# Designing a minibinder for a Raoultibacter antitoxin

The target is a type II toxin-antitoxin system RelB/DinJ family antitoxin from Raoultibacter.

Target sequence: MYTTVSARLDARLKEEAEAVLSALGISHSAAIAALYSQIVFQQGLPFDVRIPRKNARMGLSYWELRDAVRGIAESCEVRAVWLYGPYATGAADAGSSIDLRIDAEEGSDFDTESFARAVEHLLGVPVRASLTPNLSRKFLNAIKETEEILYERG

Starting binder: DFENLENMSPEEIEKVLEKLAEEAAEKGDKESFNEVAREFEEKMGPPGKNKEIKKRYIKVMEKYYEKFQ

A model of the two together, with the target as the first chain:
Amino acid sequence: MYTTVSARLDARLKEEAEAVLSALGISHSAAIAALYSQIVFQQGLPFDVRIPRKNARMGLSYWELRDAVRGIAESCEVRAVWLYGPYATGAADAGSSIDLRIDAEEGSDFDTESFARAVEHLLGVPVRASLTPNLSRKFLNAIKETEEILYERG
Amino acid sequence: DFENLENMSPEEIEKVLEKLAEEAAEKGDKESFNEVAREFEEKMGPPGKNKEIKKRYIKVMEKYYEKFQ
């Protein structure tokens, strides 16, 4: 017993996806059935739903990174978020993490780990976040020339 | 276009960036802008050599980026 599924798709996306499936010998219907089977089996999507990540050469732009950080920080008790490390210097590769330095609101109980995981979820790249008071003066001086501000509460 | 970044002055790089950012903005979508941004950032190289270029890049691209907010 069969039933129908319909969806409106971007025409170019549909054409390109169908060409890939044809090259693999997989019908459009078979691809949809396989996806639904995996959804049922896994009780979720069989892939991560986030911005596709490529190697560092084809990965994230500064602007995509900044948008993600700003989007999350706006709802958090933070005054500022700074980018440092490989993504700030342009030296990021496939194994690199996004390094964030955070100035939390005074008196807040800011959860740096939750913040890092939220940004990581959006971007698909490991994120490490540190509160500014937990960083040594020597470390802060070392990153000063290459760090970039991503968010500042206005 | 990005293949010659190493041989270009900061002023020349700024002109190339202006042209590419303008072309991306003309298309009117954020993905086109980010494609240009990703390609340039891949070519910028290590920070010690490109600190002035990075500052110019952010300066130039920021004014076009606001169009996609």
């Amino acid at each position: 017993m069969y039933t129908t599924v319909s969806a409106r798709l971007d025409a170019r996306l549909k054409e390109e996806a169908e060409a890939v499936l044809s090259a693999l010998g997989i019908s459009h219907s078979a691809a949809i059935a396989a996806l639904y089977s995996q959804i049922v089996f896994q009780q979720g999507l069989p892939f991560d739903v986030r911005i596709p990540r490529k190697n560092a050469r084809m990965g994230l732009s500064y602007w995509e990174l900044r948008d993600a950080v700003r989007g999350i920080a706006e709802s958090c008790e933070v005054r500022a978020v700074w980018l440092y490390g490989p993504y700030a210097t342009g030296a990021a590769d496939a194994g690199s993490s996004i390094d964030l330095r955070i100035d939390a609101e005074e008196g807040s109980d800011f959860d740096t780990e939750s913040f890092a995981r939220a940004v990581e979820h959006l971007l698909g790249v490991p994120v490490r976040a540190s509160l500014t008071p937990n960083l040594s003066r020597k470390f802060l001086n070392a990153i000063k020339e290459t760090e970039e501000i991503l968010y500042e509460r206005g | 276009d990005f293949e010659n970044l190493e041989n270009m002055s900061p002023e020349e790089i700024e002109k190339v960036l202006e042209k590419l950012a303008e072309e991306a903005a003309e298309k009117g979508d954020k993905e086109s802008f980010n494609e240009v941004a990703r390609e340039f950032e891949e070519k910028m190289g290590p920070p010690g050599k490109n600190k002035e270029i990075k500052k110019r890049y952010i300066k130039v691209m920021e004014k076009y980026y606001e169009k996609f907010q």

Every structure and binding outcome here is a computed prediction, not a measurement.

## Round 1

Q: If we swap in P47K and Y57F, is the binder predicted to hold the target any differently?

A: Yes, it holds far worse, so the starting design remains the reference, our best so far. The binder's loop residue P47 rests against target T89, while Y57, in helix 3, hydrogen-bonds to target W63. Lysine loosens the loop, and phenylalanine lacks the hydroxyl for that bond. The variant has no reliable pose, and either change could be responsible.

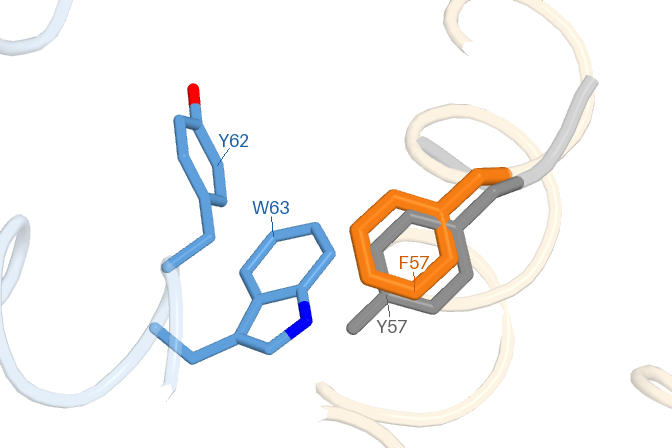
Y57F overlaid on the earlier pose near Y62 and W63, with the old side chain gray, the new one orange and target residues blue. Here and below, any dashes link polar atoms that lie close in one sampled model; the discussion ignores those that don't recur across predictions.

## Round 2

Q: What is your best estimate of how R38Q with E41N affects binding?

A: The pair weakens it greatly, by this estimate. From helix 2, binder R38 lies along target G59, L60 and S61 and forms a salt bridge with E64. Binder E41 packs against target S61 and Y62 and hydrogen-bonds to the Y62 backbone. Both replacements are shorter and neutral, which may explain why no convincing complex emerges.

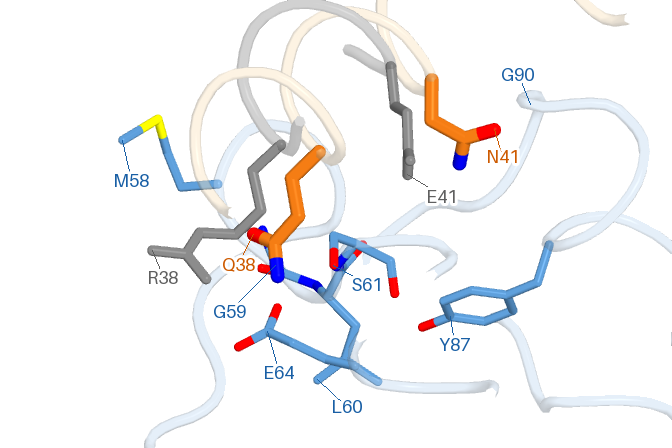
R38Q and E41N overlaid on the earlier pose, near target M58 to S61 and E64.

## Round 3

Q: Which direction does predicted binding move with Y57R and M61A?

A: Sharply downward. Both positions in helix 3 face target W63, with Y57 hydrogen-bonding to it and M61 packing against it. The variant cannot be placed with confidence, perhaps because a charged arginine and a tiny alanine make poor surroundings for a large aromatic ring.

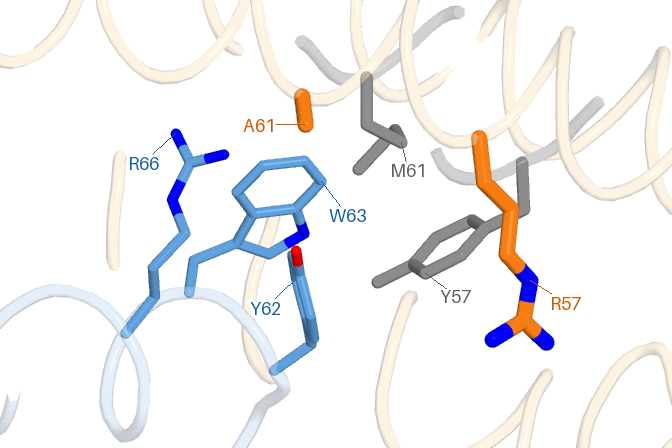
Y57R and M61A overlaid on the earlier pose beside target Y62, W63 and R66.

## Round 4

Q: Where does the variant with R38A and E62Q stand in predicted binding?

A: Behind the reference. A38 keeps contact with target S61 but gives up G59, L60 and the E64 salt bridge. In helix 3, Q62 still packs against target W63, but a hydrogen bond replaces the salt bridge to target R66. Losing these charge pairs probably outweighs the relief as binder E31 no longer sits near the like-charged target E64.

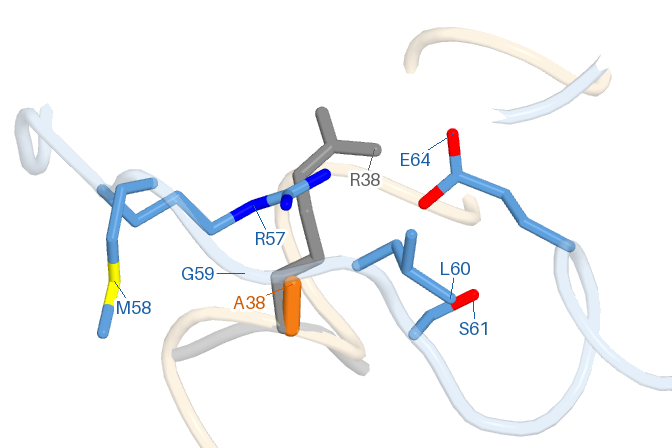
R38A beside target residues R57 to S61 and E64.

## Round 5

Q: If we swap in K51R, does the modelled hold on the target change?

A: Not really; it is about the same, and the reference stays. In helix 3, K51 forms a salt bridge with target E145. Arginine keeps the bridge and adds some packing against that residue, so either positive side chain seems to serve.

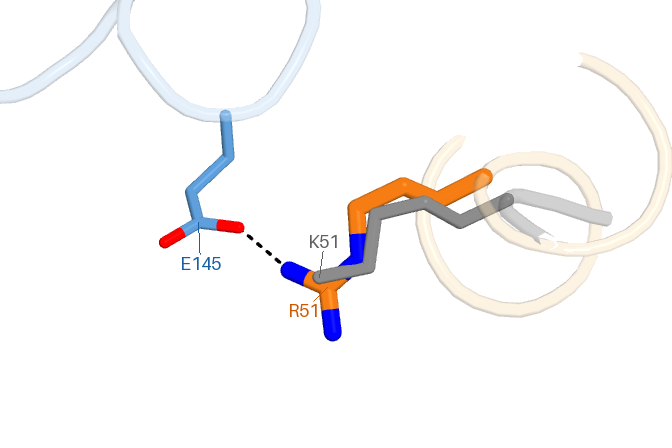
K51R next to target E145.

## Round 6

Q: Would you estimate that E41Q with I58W strengthens, weakens or preserves binding?

A: The estimate is much weaker binding, with no dependable pose. Glutamine keeps the length of binder E41 but drops the charge that may reinforce its hydrogen bond to the target Y62 backbone. Binder I58, in helix 3, packs against that same tyrosine, where tryptophan could be too bulky.

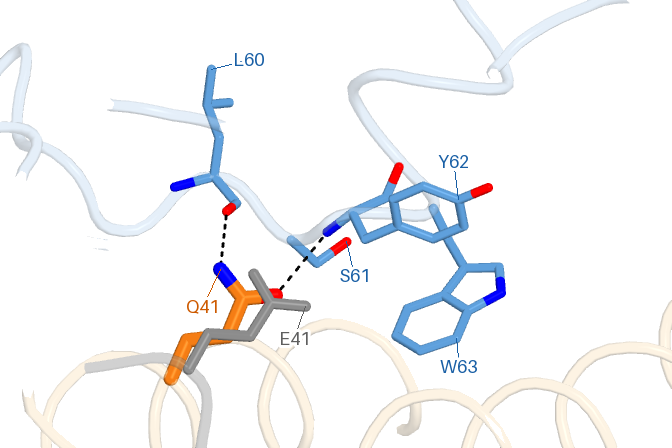
E41Q alongside target L60, S61, Y62 and W63.

## Round 7

Q: Which way do A37L and P47I move predicted binding?

A: A long way down. Binder A37, in helix 2, only grazes target S61 and W63, and P47 lies against target T89. Larger side chains might crowd either spot, but without a trustworthy pose the cause stays open.

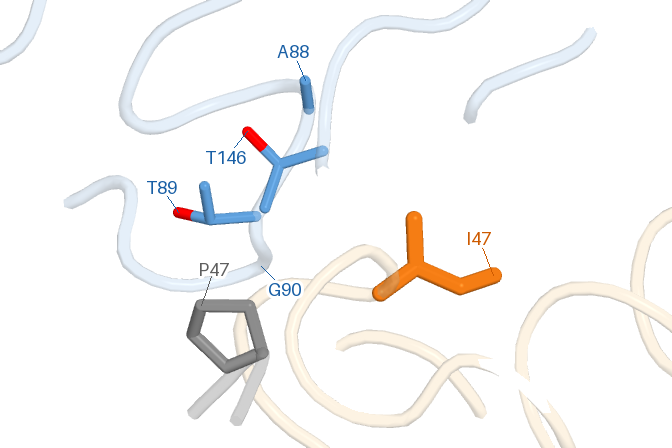
P47I overlaid on the earlier pose near target A88, T89, G90 and T146.

## Round 8

Q: Where do K30H and E41L leave the binder in predicted binding?

A: Far behind the reference, with its placement uncertain. Binder K30, in helix 2, forms a salt bridge with target D67, which a shorter, mostly neutral histidine is unlikely to maintain. Leucine at 41 has no polar group to offer the target Y62 backbone.

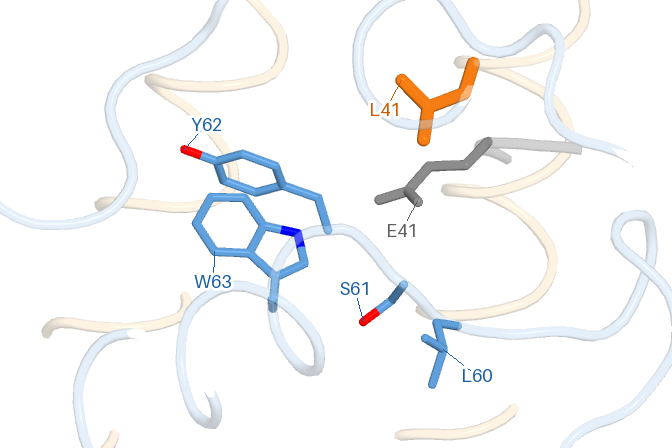
E41L overlaid on the earlier pose beside target L60 to W63.

## Round 9

Q: If we swap in G48P and F68L, is the binder expected to hold on any differently?

A: Yes, it holds on better, and both changes enter the new reference. These positions lie at opposite ends of helix 3, and neither steadily touches the target before or after. Elsewhere, binder E66 gains salt bridges with target R66 and R70, and binder E31 is no longer close to target E64. The effect is presumably indirect. Proline may steady the start of the helix, though the two changes cannot be credited separately.

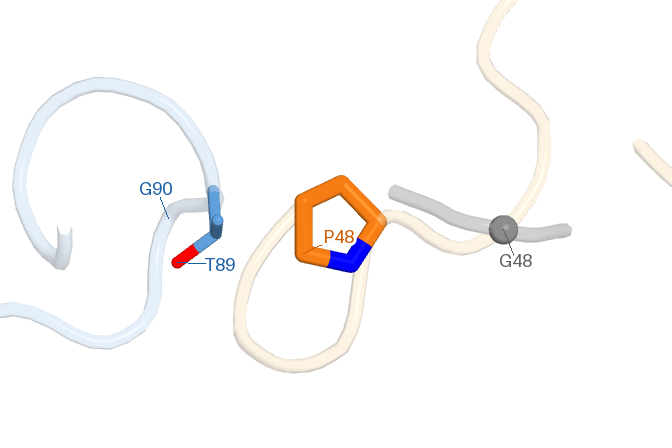
G48P near target T89 and G90, with the old binder overlaid on the new pose.

## Round 10

Q: What is your best estimate of binding with E41D and E62N?

A: It weakens, by this estimate. D41 keeps its charge but loses the hydrogen bond to the target Y62 backbone and only brushes L60 to Y62, suggesting that reach matters. N62 still packs against target W63, with a hydrogen bond to R66 in place of the salt bridge. The binder shifts, gaining contacts with target A88, G90 and T146 that apparently do not compensate.

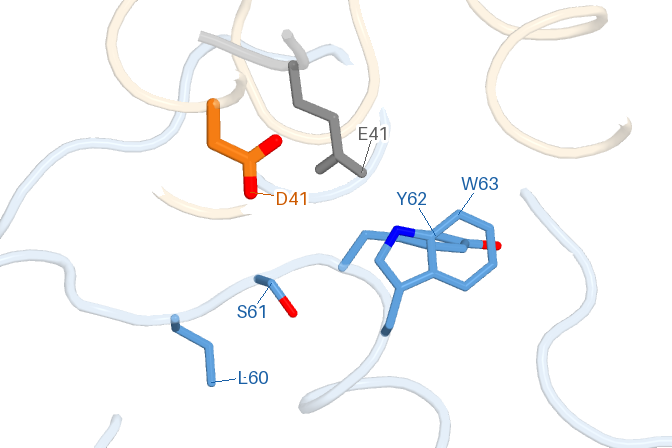
E41D facing target L60, S61, Y62 and W63.

## Round 11

Q: Which direction does computed binding move with E41L alone?

A: Steeply downward, leaving no credible pose. This change is therefore damaging even without the K30H of round 8. Leucine might pack near target S61 and Y62, but it cannot accept a hydrogen bond, which suggests that glutamate's bond to the Y62 backbone is an important anchor.

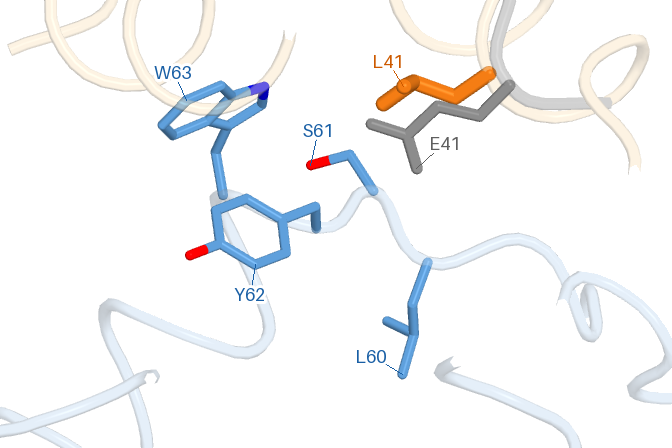
E41L superimposed on the earlier pose, with target L60 to W63.

## Round 12

Q: Where does the variant with P46N and P48S rank in predicted binding?

A: Behind the reference. Binder P46, in the loop, packs against target A91, and asparagine loses that contact. Position 48 makes no lasting contact either way. Binder I58 also leaves target Y62, and binder E66 loses target R70, although K54 gains a salt bridge with target E148. Removing two prolines may loosen the loop that positions helix 3.

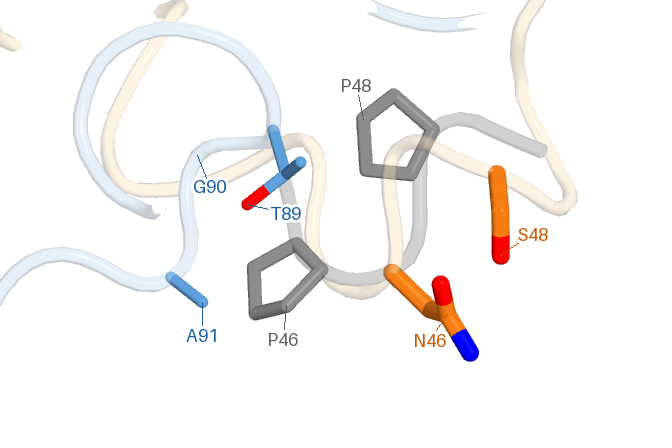
P46N and P48S near target T89, G90 and A91.

## Round 13

Q: If we swap in A37L alone, does the predicted grip change?

A: Yes, it loosens. Alanine lightly touches target S61 and W63, while leucine only skims W63. Binder F33, a helical turn away, stops packing against that tryptophan, so the extra bulk may disturb the fit. New contacts from binder P47 and K49 to target Y62, A88 and G90 do not appear to make up for it.

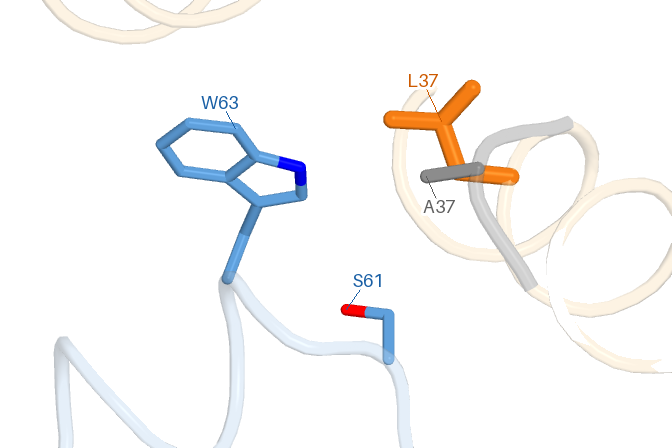
A37L beside target S61 and W63.

## Round 14

Q: By your best estimate, do K51V and E62I strengthen, weaken or preserve binding?

A: They weaken it severely, by this estimate, and no clear pose remains. Binder K51 pairs with target E145, and binder E62 pairs with target R66 while packing against W63. Valine and isoleucine can form neither salt bridge, and both are less suited to a helix, so lost charge and altered shape could each contribute.

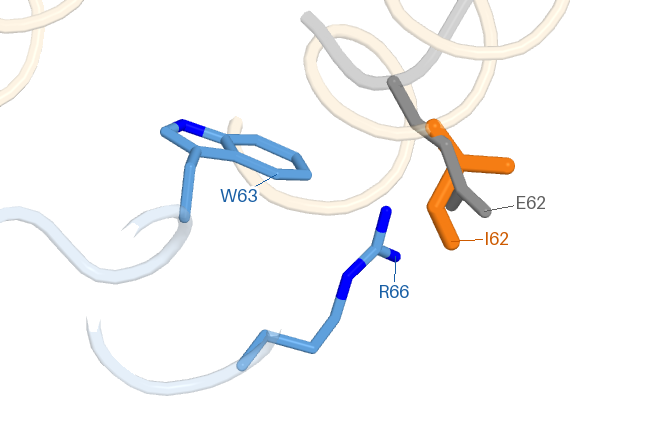
E62I overlaid on the earlier pose by target W63 and R66.

## Round 15

Q: Which direction does predicted binding move with I58L?

A: Upward, and this variant becomes the reference. Leucine packs against the same target residues as isoleucine: Y62, W63 and E148. Its branch sits farther from the backbone, which may suit both the helix and these aromatic neighbours. The binder also gains contacts with target A88, G90 and T146, but these appeared in round 10 too, so they do not explain the gain by themselves.

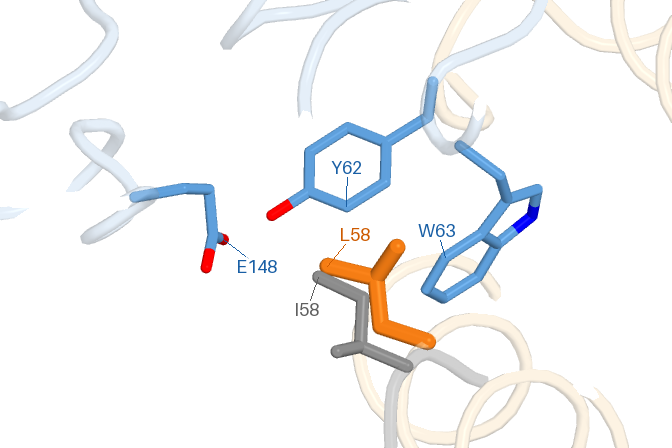
I58L among target Y62, W63 and E148.

## Round 16

Q: Where does the variant with L58F and E66S stand in modelled binding?

A: Behind the reference. F58 still packs against target Y62 and W63 but not E148. Near the end of helix 3, serine gives up the salt bridges from binder E66 to target R66 and R70. The pose shifts, and binder N34 loses its hydrogen bond to target S61. Added bulk, lost charge or both may be responsible.

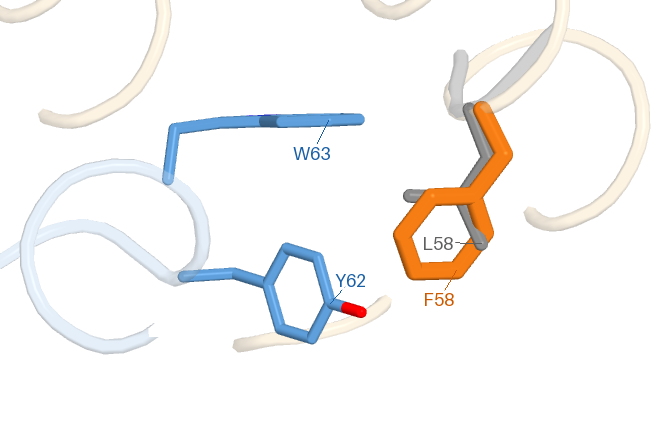
L58F by target Y62 and W63, with the old binder overlaid on the new pose.

## Round 17

Q: If we swap in F33Q and R38Y, is the hold predicted to differ?

A: Yes, it is far weaker, and the binder finds no well-defined position. Glutamine removes the ring that binder F33 sets against target W63. Tyrosine replaces an arginine that runs along target M58 to S61 and pairs with E64. Helix 2 plausibly loses both hydrophobic and electrostatic support.

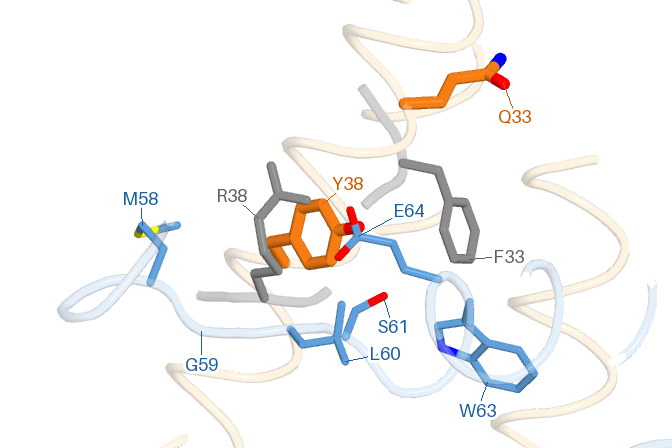
R38Y and F33Q overlaid on the earlier pose near target M58 to S61, W63 and E64.

## Round 18

Q: What is your best estimate of how E42D with P47A affects binding?

A: The pair strengthens it, by this estimate, and both changes join the reference. Binder E42, in helix 2, only brushes target R57 and M58, and aspartate makes no steady contact. In the loop, P47 packs against target A88, whereas A47 packs against T89 and forms a backbone-to-backbone hydrogen bond with it. Alanine has the backbone NH that proline lacks, a plausible advantage, though the change is not tested alone.

Binder N50 also bonds to the target T89 backbone, and P46 meets target A91. These gains seem to outweigh the packing lost by binder K49, Y57 and L58.

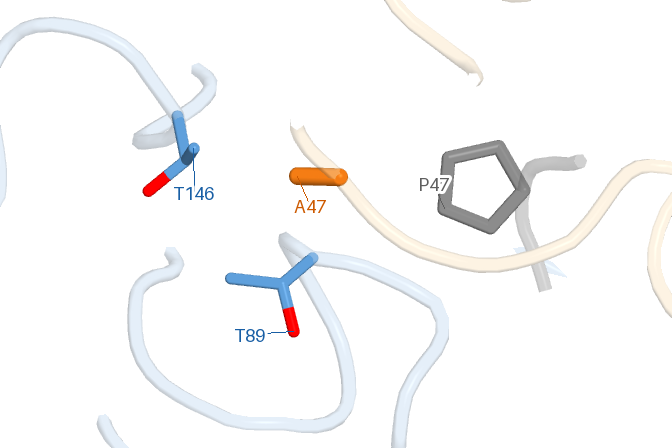
P47A near target T89 and T146, with the old binder overlaid on the new pose.

## Round 19

Q: Which direction does predicted binding move with R38K and E62Q?

A: Sharply downward. K38 keeps the salt bridge with target E64 but packs against G59 instead of S61. Q62 stays against target W63 and loses the bridge to R66. The loop also loses its A91 contact and the backbone bond from A47 to target T89. Keeping a positive charge at 38 thus seems insufficient in this pairing.

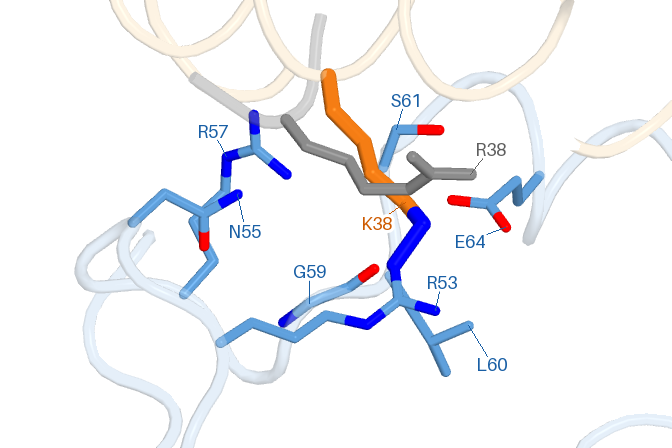
R38K near target G59, L60, S61 and E64.

## The best design

The design from round 18 is the best overall, carrying E42D, P47A, G48P, I58L and F68L. It is predicted to bind far better than the start, and its interface is modelled with confidence.

Final binder: DFENLENMSPEEIEKVLEKLAEEAAEKGDKESFNEVAREFEDKMGPAPKNKEIKKRYLKVMEKYYEKLQ

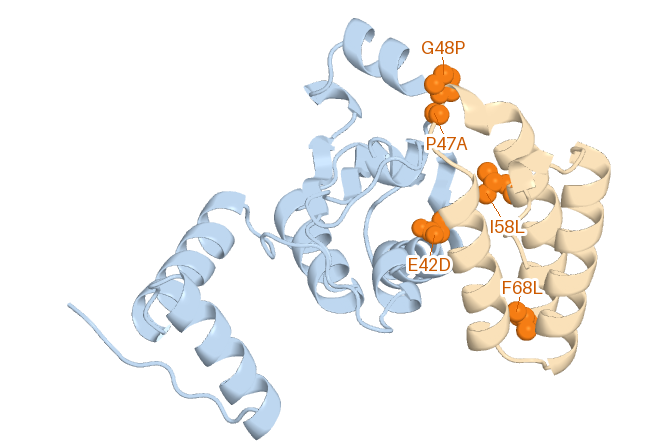
The final complex, with the target pale blue, the binder pale orange and side chains that differ from the start as orange spheres.

## What this target wants

The predictions favor a close, largely hydrophobic fit around target Y62 and W63. Binder F33, L58, M61 and Y65 supply it, and Y57 adds a hydrogen bond to W63. Leucine does best among the residues tried at 58, and alanine does better than leucine at 37.

Around this patch, they favor glutamate at binder position 41 to reach the target Y62 backbone, with N34 bonding to target S61. They also favor complementary charges: binder K30 with target D67, R38 with E64, E62 with R66, K54 with E148, and lysine or arginine at 51 with E145. Along target A88 to A91, the preferred binder has P46, A47 and P48, with A47 and N50 bonding to the T89 backbone.

The predictions argue against leucine at 37 or 41. With less certainty, because those changes come in pairs, they also discourage aromatic bulk at 58, stripping side chains away from target W63, and replacing R38, E41 or E62 even with similar residues.